# Side-chain swaps in a nanobody against ribosomal protein uL22

This site asks a binder to handle two kinds of chemistry at once: nonpolar helical surface, and neighboring charged side chains and loop backbone that are costly to bury without polar partners. The target is large ribosomal subunit protein uL22 from an unclassified member of the Spirochaetota, and the binder is a 120-residue nanobody. All structures and outcomes here are computed predictions, plausible but never measured.

Target sequence: MVARAEAKYVRISGRKVNKYGRAVKHLPYKEAKAALNLVTAHGARTLYKVMQSAVSNLMAKSKNIDEDTIKVDSVRVNEGPTLKRWRPRARGRADRIRKRTCHIEVIVSGEEIKK

Starting nanobody: QVQLVESGGGLVQAGGSLRLSCAASGSISSMDRMGWYRQAPGKQREVVATSISFLPSYYADSVKGRFTISRDNDKNTVDLQMNNLKPEDTADYYCRAIKNLDGDGYPEYWGQGTQVTVSS

Structure prediction before any mutation:
Amino acid sequence: MVARAEAKYVRISGRKVNKYGRAVKHLPYKEAKAALNLVTAHGARTLYKVMQSAVSNLMAKSKNIDEDTIKVDSVRVNEGPTLKRWRPRARGRADRIRKRTCHIEVIVSGEEIKK
Amino acid sequence: QVQLVESGGGLVQAGGSLRLSCAASGSISSMDRMGWYRQAPGKQREVVATSISFLPSYYADSVKGRFTISRDNDKNTVDLQMNNLKPEDTADYYCRAIKNLDGDGYPEYWGQGTQVTVSS
């Protein structure tokens, strides 16, 4: 049983998220969830939310998923568009600020409880 | 070839402490994940603790506050300090390591196990 979730146009650089994705890829969900939940960085928090959404989608497909069998199969992080913003400065000047974005995809798998 | 060698198992009374050690041999220069698993007779193998790269370590709820995993990347070793042991901790304890081959997969290695017996 497999499910996915995706977040697009997340206002964080893909590099910052991808390091957490590599760290938890192929881990049991239980381990990945606990580890990411302890990290306060935005990249870890964002990945945690997308991972939770993927698991929720998996549970919606079957009410008998054995949570202990759930694994993080894939974390794909692609660079999104760079957002450009203007910030007023003293003396009539304005600075251009670039805000990077990314797209995050998490795929999880799990097995049904056997009777 | 890579081998994991566990040591430190034995018989201990409830409330006591043991320290398990897992040394990697061979050409492993670093391991992304190293951890301890256990299996009691007739039960499924379960995770006890995992050292996960730069992230906080994972602990099973049944061992939180009692067990501490530590890692020496230079020696490619992982230790499990087990305090306040209970009869329920009686099991074979296995070391596991996962190496990232940079796109060539995630091979995993298991040790042969070390027996921990906690008596009342």
């Amino acid at each position: 049983m497999v499910a996915r979730a995706e977040a697009k146009y997340v206002r964080i650089s893909g590099r910052k998220v991808n390091k957490y994705g590599r760290a938890v890829k192929h881990l049991p969900y239980k381990e990945a969830k606990a580890a990411l939940n302890l990290v306060t960085a935005h990249g870890a928090r964002t990945l945690y939310k997308v991972m939770q959404s993927a698991v929720s989608n998996l549970m919606a497909k079957s009410k008998n998923i054995d949570e202990d069998t759930i694994k993080v199969d894939s974390v794909r992080v692609n660079e999104g568009p760079t957002l450009k913003r203007w910030r007023p400065r003293a003396r009539g000047r304005a600075d251009r600020i670039r805000k990077r974005t990314c797209h995050i995809e998490v795929i999880v798998s799990g097995e049904e409880i056997k009777k | 070839q890579v081998q994991l060698v566990e040591s430190g198992g034995g018989l201990v009374q409830a409330g006591g402490s043991l320290r398990l050690s897992c040394a990697a041999s061979g050409s492993i220069s670093s391991m992304d994940r190293m951890g301890w698993y256990r299996q009691a007779p007739g039960k499924q193998r379960e995770v006890v603790a995992t050292s996960i790269s730069f992230l906080p370590s994972y602990y099973a709820d049944s061992v939180k506050g009692r067990f501490t995993i530590s890692r020496d990347n230079d020696k490619n070793t992982v230790d499990l300090q087990m305090n306040n042991l209970k009869p329920e901790d009686t099991a074979d304890y296995y070391c596991r390591a996962i190496k990232n081959l940079d796109g060539d997969g995630y091979p995993e290695y298991w040790g042969q196990g070390t027996q921990v017996t906690v008596s009342s």

Numbering runs sequentially along each chain and follows no antibody scheme. Every swap is made in the current lead, the best binder so far.

Trial 1. Tyr58Phe removes the hydroxyl from a CDR2 ring that lies against target Lys30, Glu31 and Ala34. The predicted verdict is neutral, and the current lead stands. Phenylalanine touches the same residues, suggesting that the hydroxyl adds little.

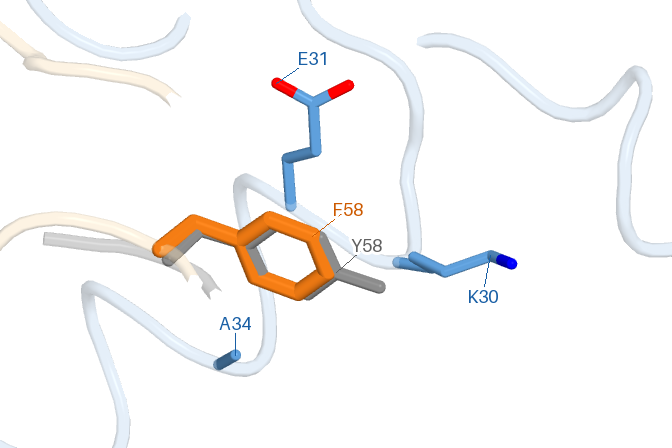
Tyr58Phe beside target Lys30, Glu31 and Ala34, with the old side chain gray, the new one orange and target residues blue. The close-ups each come from a single predicted structure, whose polar contacts are dashed; the text follows the consensus of the predictions, so the two can differ.

Trial 2. Pro56Glu puts an acid in CDR2 where proline meets target Leu38 and Val39. The swap hurts predicted binding. The model cannot place the variant reliably; a charge probably suits this nonpolar patch poorly, and the loop may also miss proline's rigidity.

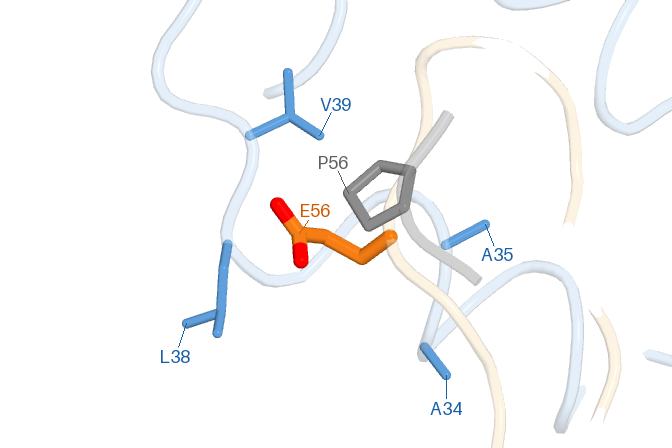
Pro56Glu with target Ala34, Ala35, Leu38 and Val39.

Trial 3. Here Phe54Tyr/Tyr58Trp is examined. In CDR2, Phe54 touches target Lys19, Tyr20 and Ala23, while Tyr58 covers target Lys30, Glu31 and Ala34. Modelled binding is greatly diminished. No dependable arrangement emerges. The bulky tryptophan may fit badly, but the swaps are not separated.

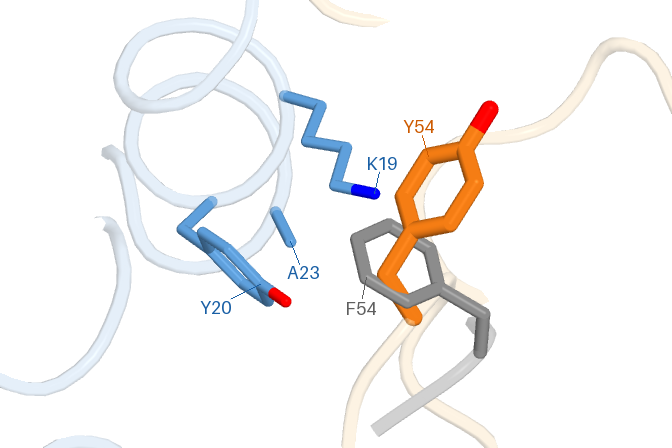
Phe54Tyr with target Lys19, Tyr20 and Ala23.

Trial 4. Arg33Leu/Pro56Trp replaces a CDR1 arginine that hydrogen-bonds to the target's Lys25 backbone and touches its Leu27, along with the proline beside target Leu38 and Val39. In this variant, the computed interaction is much weaker. Its geometry is uncertain, and either a lost hydrogen bond or crowding by tryptophan could contribute.

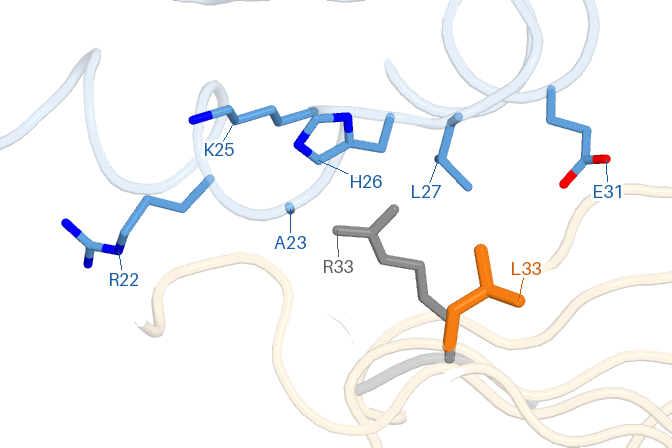
Arg33Leu, laid onto the earlier design's pose, with target Arg22, Ala23, Lys25, His26, Leu27 and Glu31.

Trial 5. Arg33Gln/Gly105Ser changes the same arginine, at target Lys25 and Leu27, and a CDR3 glycine with no lasting target contact. The predicted verdict is a gain, and both swaps enter the current lead. Gln33 keeps arginine's contacts and adds a hydrogen bond to the target's Ala23 backbone, while Ser105 finds no steady partner. Binder Asp32 gains a salt bridge to target Arg22, and binder Asn100 bonds to the target backbone at Arg22 and Lys25. A shorter, neutral side chain may let both loops settle against this basic stretch.

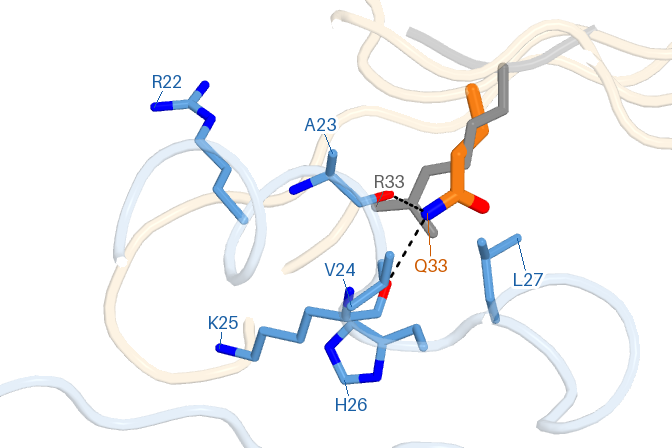
Arg33Gln with target Arg22 through Leu27.

Trial 6. Tyr58Asp exchanges the ring now resting on target Glu31 and Ala34 for a short acid. It badly hurts expected binding. No trustworthy placement results, plausibly because aspartate gives up the ring's surface and repels target Glu31.

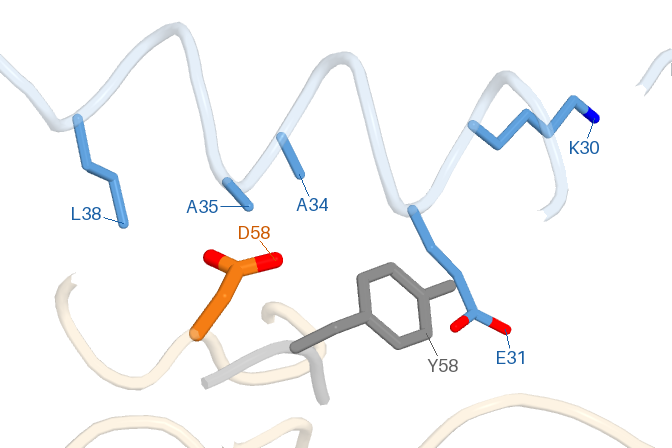
Tyr58Asp with target Lys30, Glu31, Ala34, Ala35 and Leu38.

Trial 7. Phe54Tyr/Pro107Leu alters a ring that now only grazes target Lys19 and Tyr20, and a CDR3 proline without steady target contact. Predicted binding is enhanced, and both swaps carry forward. Tyr54 rests against target Lys19, while Leu107 remains unengaged. Binder Leu55 trades target Ala23 for Val39, and binder Asp104 gains hydrogen bonds to target His26 and Ser74. The benefit may come from this wider reseating, which cannot be assigned to either swap.

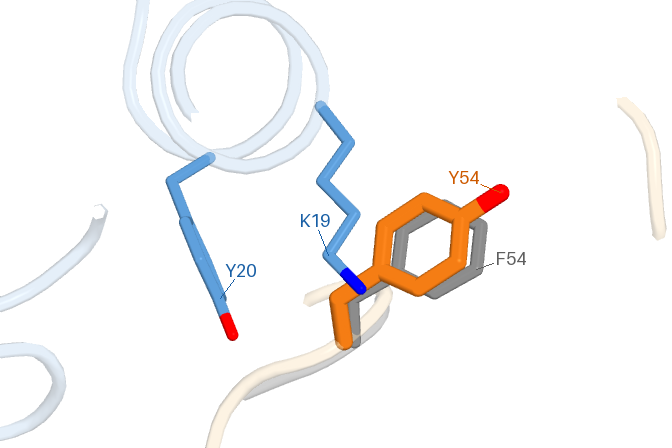
Phe54Tyr with target Lys19 and Tyr20.

Trial 8. Gln33Tyr/Pro56Gly replaces the amide bonded to the target backbone at Ala23 and Lys25, and the proline against target Leu38 and Val39. In this variant, the modelled interaction is severely weakened. The complex is poorly defined. Tyrosine probably cannot reproduce the amide's bonds, and glycine may loosen CDR2.

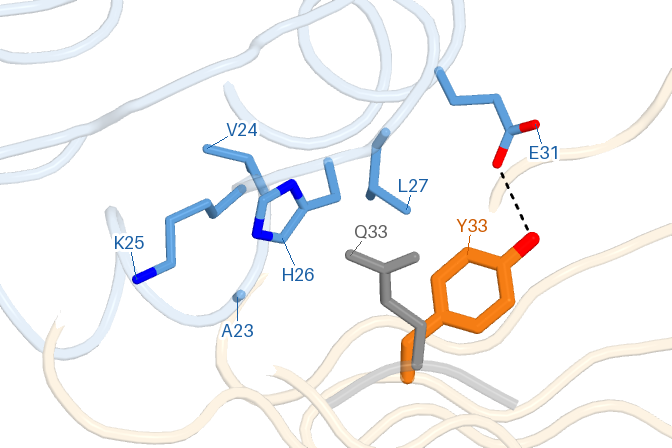
Gln33Tyr with target Ala23 through Leu27 and Glu31.

Trial 9. Gln33Arg restores the starting residue where glutamine contacts target Ala23, Lys25 and Leu27. The computed verdict is a loss. Arginine keeps those contacts, but binder Asn100 lets go of target Lys25, and binder Leu55 shifts from target Val39 back to Ala23. A new salt bridge between binder Asp104 and target Lys25 does not compensate. Glutamine's advantage seems to lie in how it accommodates its neighbors.

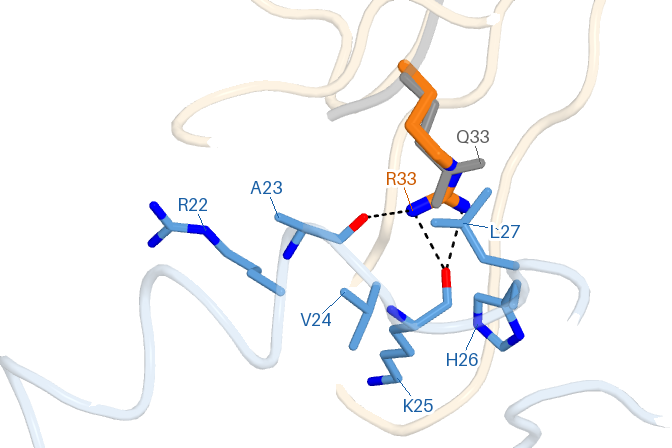
Gln33Arg with target Arg22 through Leu27.

Trial 10. Pro56Asp/Tyr58His changes the proline at target Leu38 and Val39 together with the ring at target Glu31 and Ala34. The pair sharply hurts predicted binding. Neither new residue can be located with confidence, and both may be too polar for the helix face beneath them.

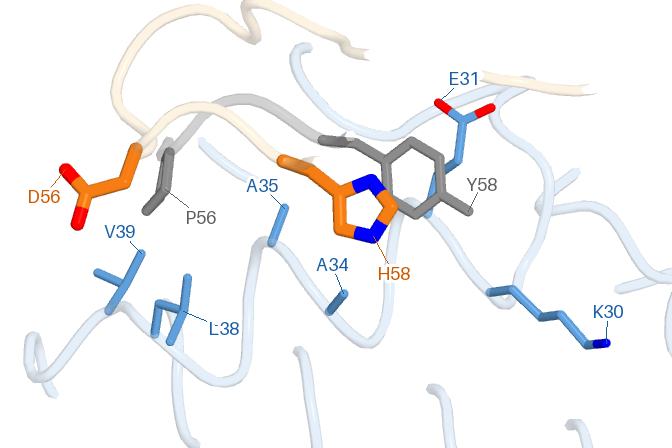
Pro56Asp/Tyr58His with target Lys30, Glu31, Ala34, Ala35, Leu38 and Val39.

Trial 11. Here Gln33Tyr/Tyr106Lys is examined. Binder Gln33 bonds to target Ala23 and Lys25, and Tyr106 in CDR3 leans on target His26. Expected binding is diminished. Lys106 keeps the histidine contact and Tyr33 still touches target Leu27, but a bond to the target's His26 backbone replaces glutamine's bonds. Binder Leu55 again moves from target Val39 to Ala23. The altered backbone bonding is a plausible cost.

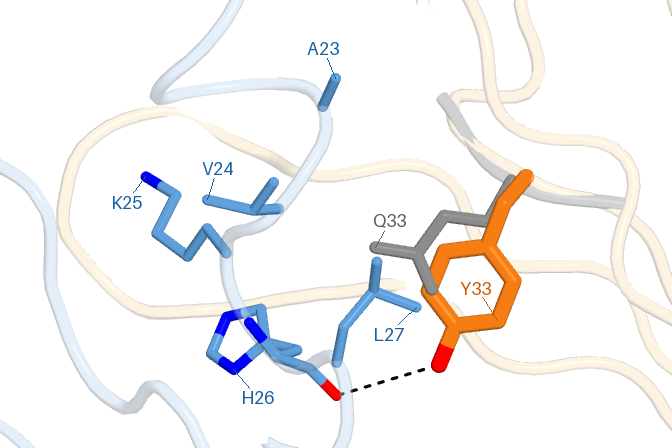
Gln33Tyr with target Ala23 through Leu27.

Trial 12. Tyr106Trp enlarges the ring against target His26. In this variant, the predicted interaction stays about as strong, so the current lead is unchanged. Tryptophan adds a hydrogen bond to that histidine while binder Asp104 loses its own, and the salt bridge to target Arg22 passes from binder Asp32 to Asp102. These exchanges appear to cancel.

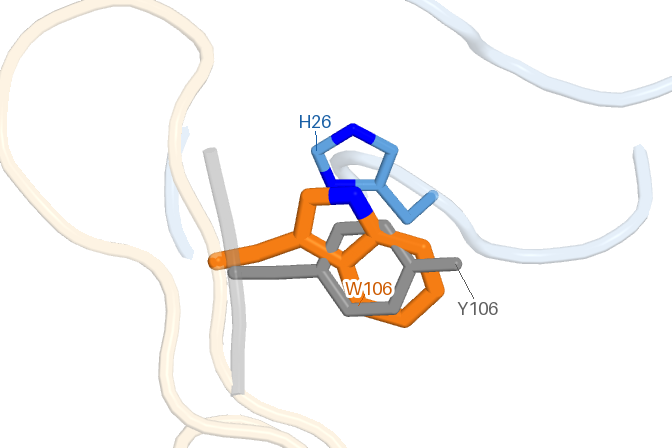
Tyr106Trp with target His26.

Trial 13. Tyr54Phe/Gly103Asp changes the ring on target Lys19 and a CDR3 glycine whose backbone hydrogen-bonds to target Lys25. The modelled verdict is a loss. Phe54 keeps its contact, but Asp103 merely brushes target Lys25, which now pairs with binder Asp104. Binder Leu55 leaves target Val39 for Ala23. Glycine may permit a useful backbone shape, though the missing hydroxyl could also matter.

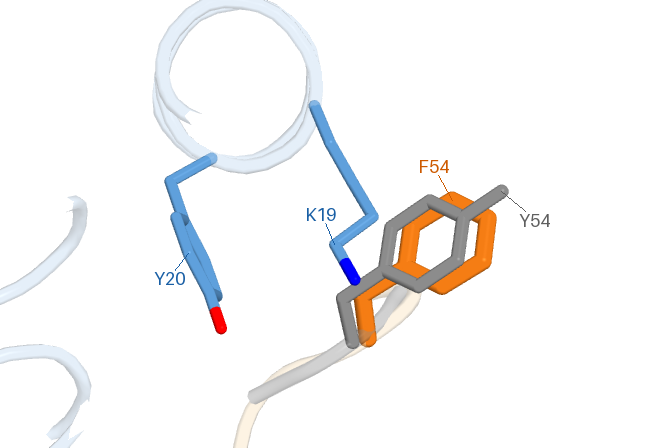
Tyr54Phe with target Lys19 and Tyr20.

Trial 14. Asp32Tyr/Leu55Phe replaces the CDR1 acid paired with target Arg22 and the CDR2 leucine nestled among target Tyr20, Ala35, Leu36 and Val39. Together they greatly hurt computed binding. Tyr32 touches target Arg22 and Ala23 without a salt bridge, and Phe55 additionally reaches target Ala23 and Val24. However, binder Pro56 loses target Val39, and binder Asn100 loses hydrogen bonds to target Arg22 and Lys25. The added bulk apparently displaces more valuable contacts than it makes.

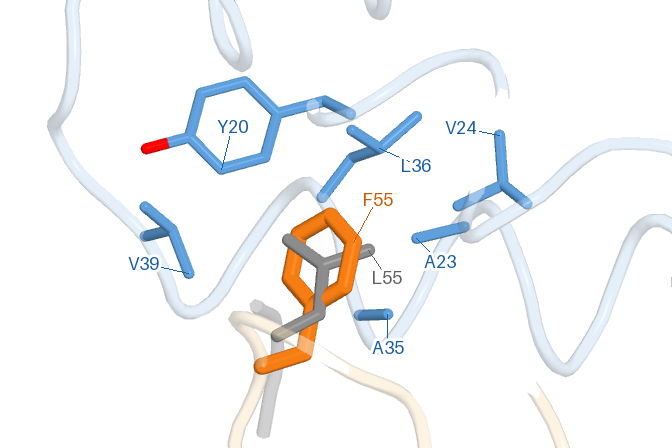
Leu55Phe with target Tyr20, Ala23, Val24, Ala35, Leu36 and Val39.

Trial 15. Asn100Gln lengthens a CDR3 residue that hydrogen-bonds to target Arg22, Lys25 and His26. Predicted binding is essentially unaffected, and the swap is not kept. Glutamine retains the bonds to the arginine and lysine but drops the histidine bond, and binder Lys99 comes near the like-charged target Arg22. Either amide seems able to satisfy the target backbone.

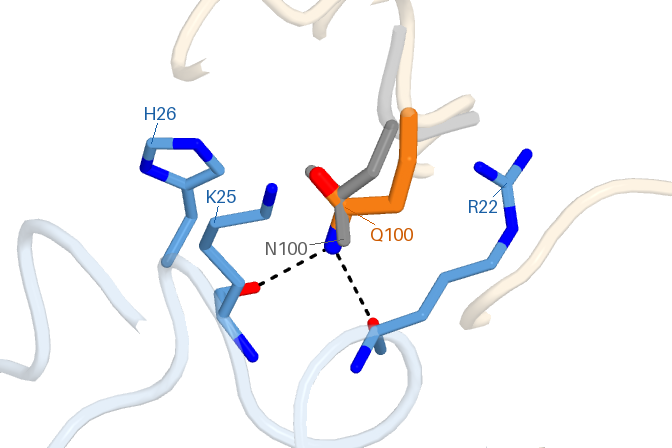
Asn100Gln with target Arg22, Lys25 and His26.

Trial 16. Tyr106Lys, this time alone, replaces the ring on target His26. In this variant, the modelled interaction is strengthened, and it becomes the current lead. Lysine still lies along the histidine, and the backbone of binder Leu101 gains a hydrogen bond to target Lys25, perhaps because a flexible side chain lets CDR3 adjust. This points to Tyr33 as the liability in trial 11.

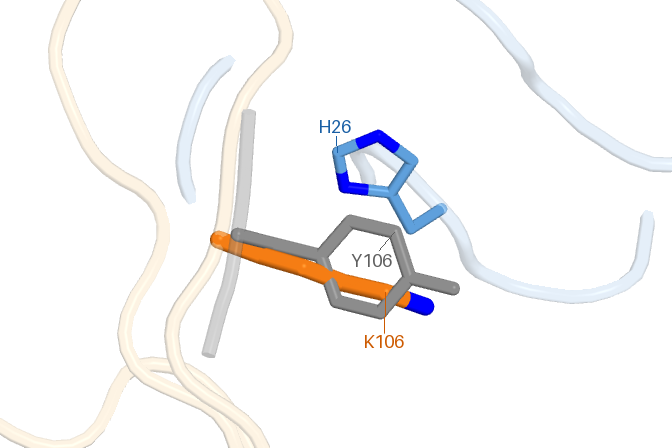
Tyr106Lys with target His26.

Trial 17. Pro56Val/Asp104Glu changes the proline on target Leu38 and Val39, and a CDR3 acid that hydrogen-bonds to target His26 and Ser74 and forms a salt bridge with target Arg76. The predicted verdict is a large loss. With no reliable geometry, contacts cannot explain it. Both swaps conserve chemical character, so loop shape or side-chain reach may be responsible.

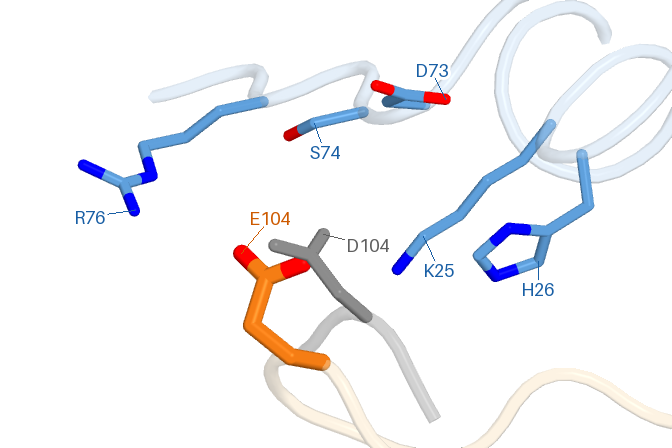
Asp104Glu with target Lys25, His26, Asp73, Ser74 and Arg76.

Trial 18. Pro56Thr/Tyr58Trp replaces the proline touching target Leu38 and Val39 and the tyrosine over target Lys30, Glu31 and Ala34. The pair hurts expected binding. Thr56 no longer reaches target Val39, and Trp58 loses target Ala34, suggesting poorer coverage of the nonpolar surface.

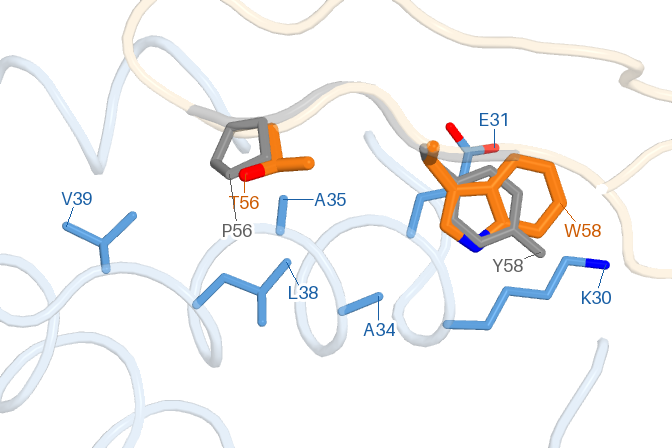
Pro56Thr/Tyr58Trp with target Lys30, Glu31, Ala34, Ala35, Leu38 and Val39.

The best design overall comes from trial 16 and carries Arg33Gln/Phe54Tyr/Gly105Ser/Tyr106Lys/Pro107Leu. It is predicted to bind far better than the starting nanobody, and its interface is modelled with confidence.

Final nanobody: QVQLVESGGGLVQAGGSLRLSCAASGSISSMDQMGWYRQAPGKQREVVATSISYLPSYYADSVKGRFTISRDNDKNTVDLQMNNLKPEDTADYYCRAIKNLDGDSKLEYWGQGTQVTVSS

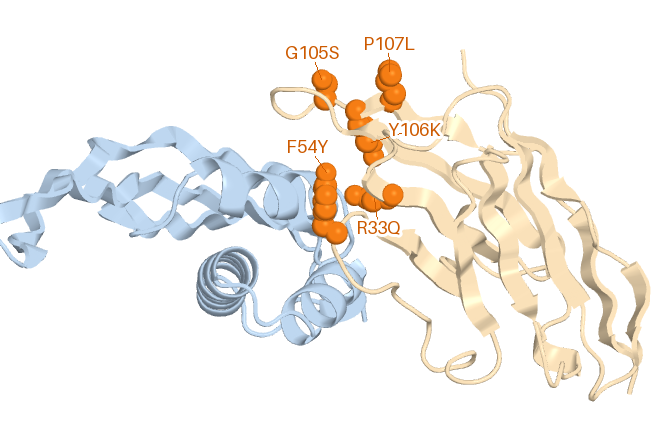
The whole final complex, with the target pale blue, the binder pale orange and side chains that differ from the start as orange spheres.

Along target Arg22 to Leu27, the predictions favor compact polar partners. Binder Gln33 and an amide at position 100 bond to the target backbone, while binder Asp32 pairs with target Arg22. In CDR3, the backbones of Leu101 and Gly103 hold target Lys25, and Asp104 reaches target Ser74 and Arg76. At binder position 106, against target His26, lysine does better than tyrosine.

On the target's helices, the predictions favor a closely fitted, largely nonpolar CDR2: Tyr54 at target Lys19 and Tyr20, Leu55 reaching target Val39, Pro56 on target Leu38 and Val39, and tyrosine or phenylalanine at 58. They argue against arginine or tyrosine at binder position 33 and acids at 56 or 58. Added bulk at 32 and 55 also fares badly, though it is tested only as a pair. Pro56 is best left alone, since every variant lacking it is predicted to bind less well, even if most also carry a second swap.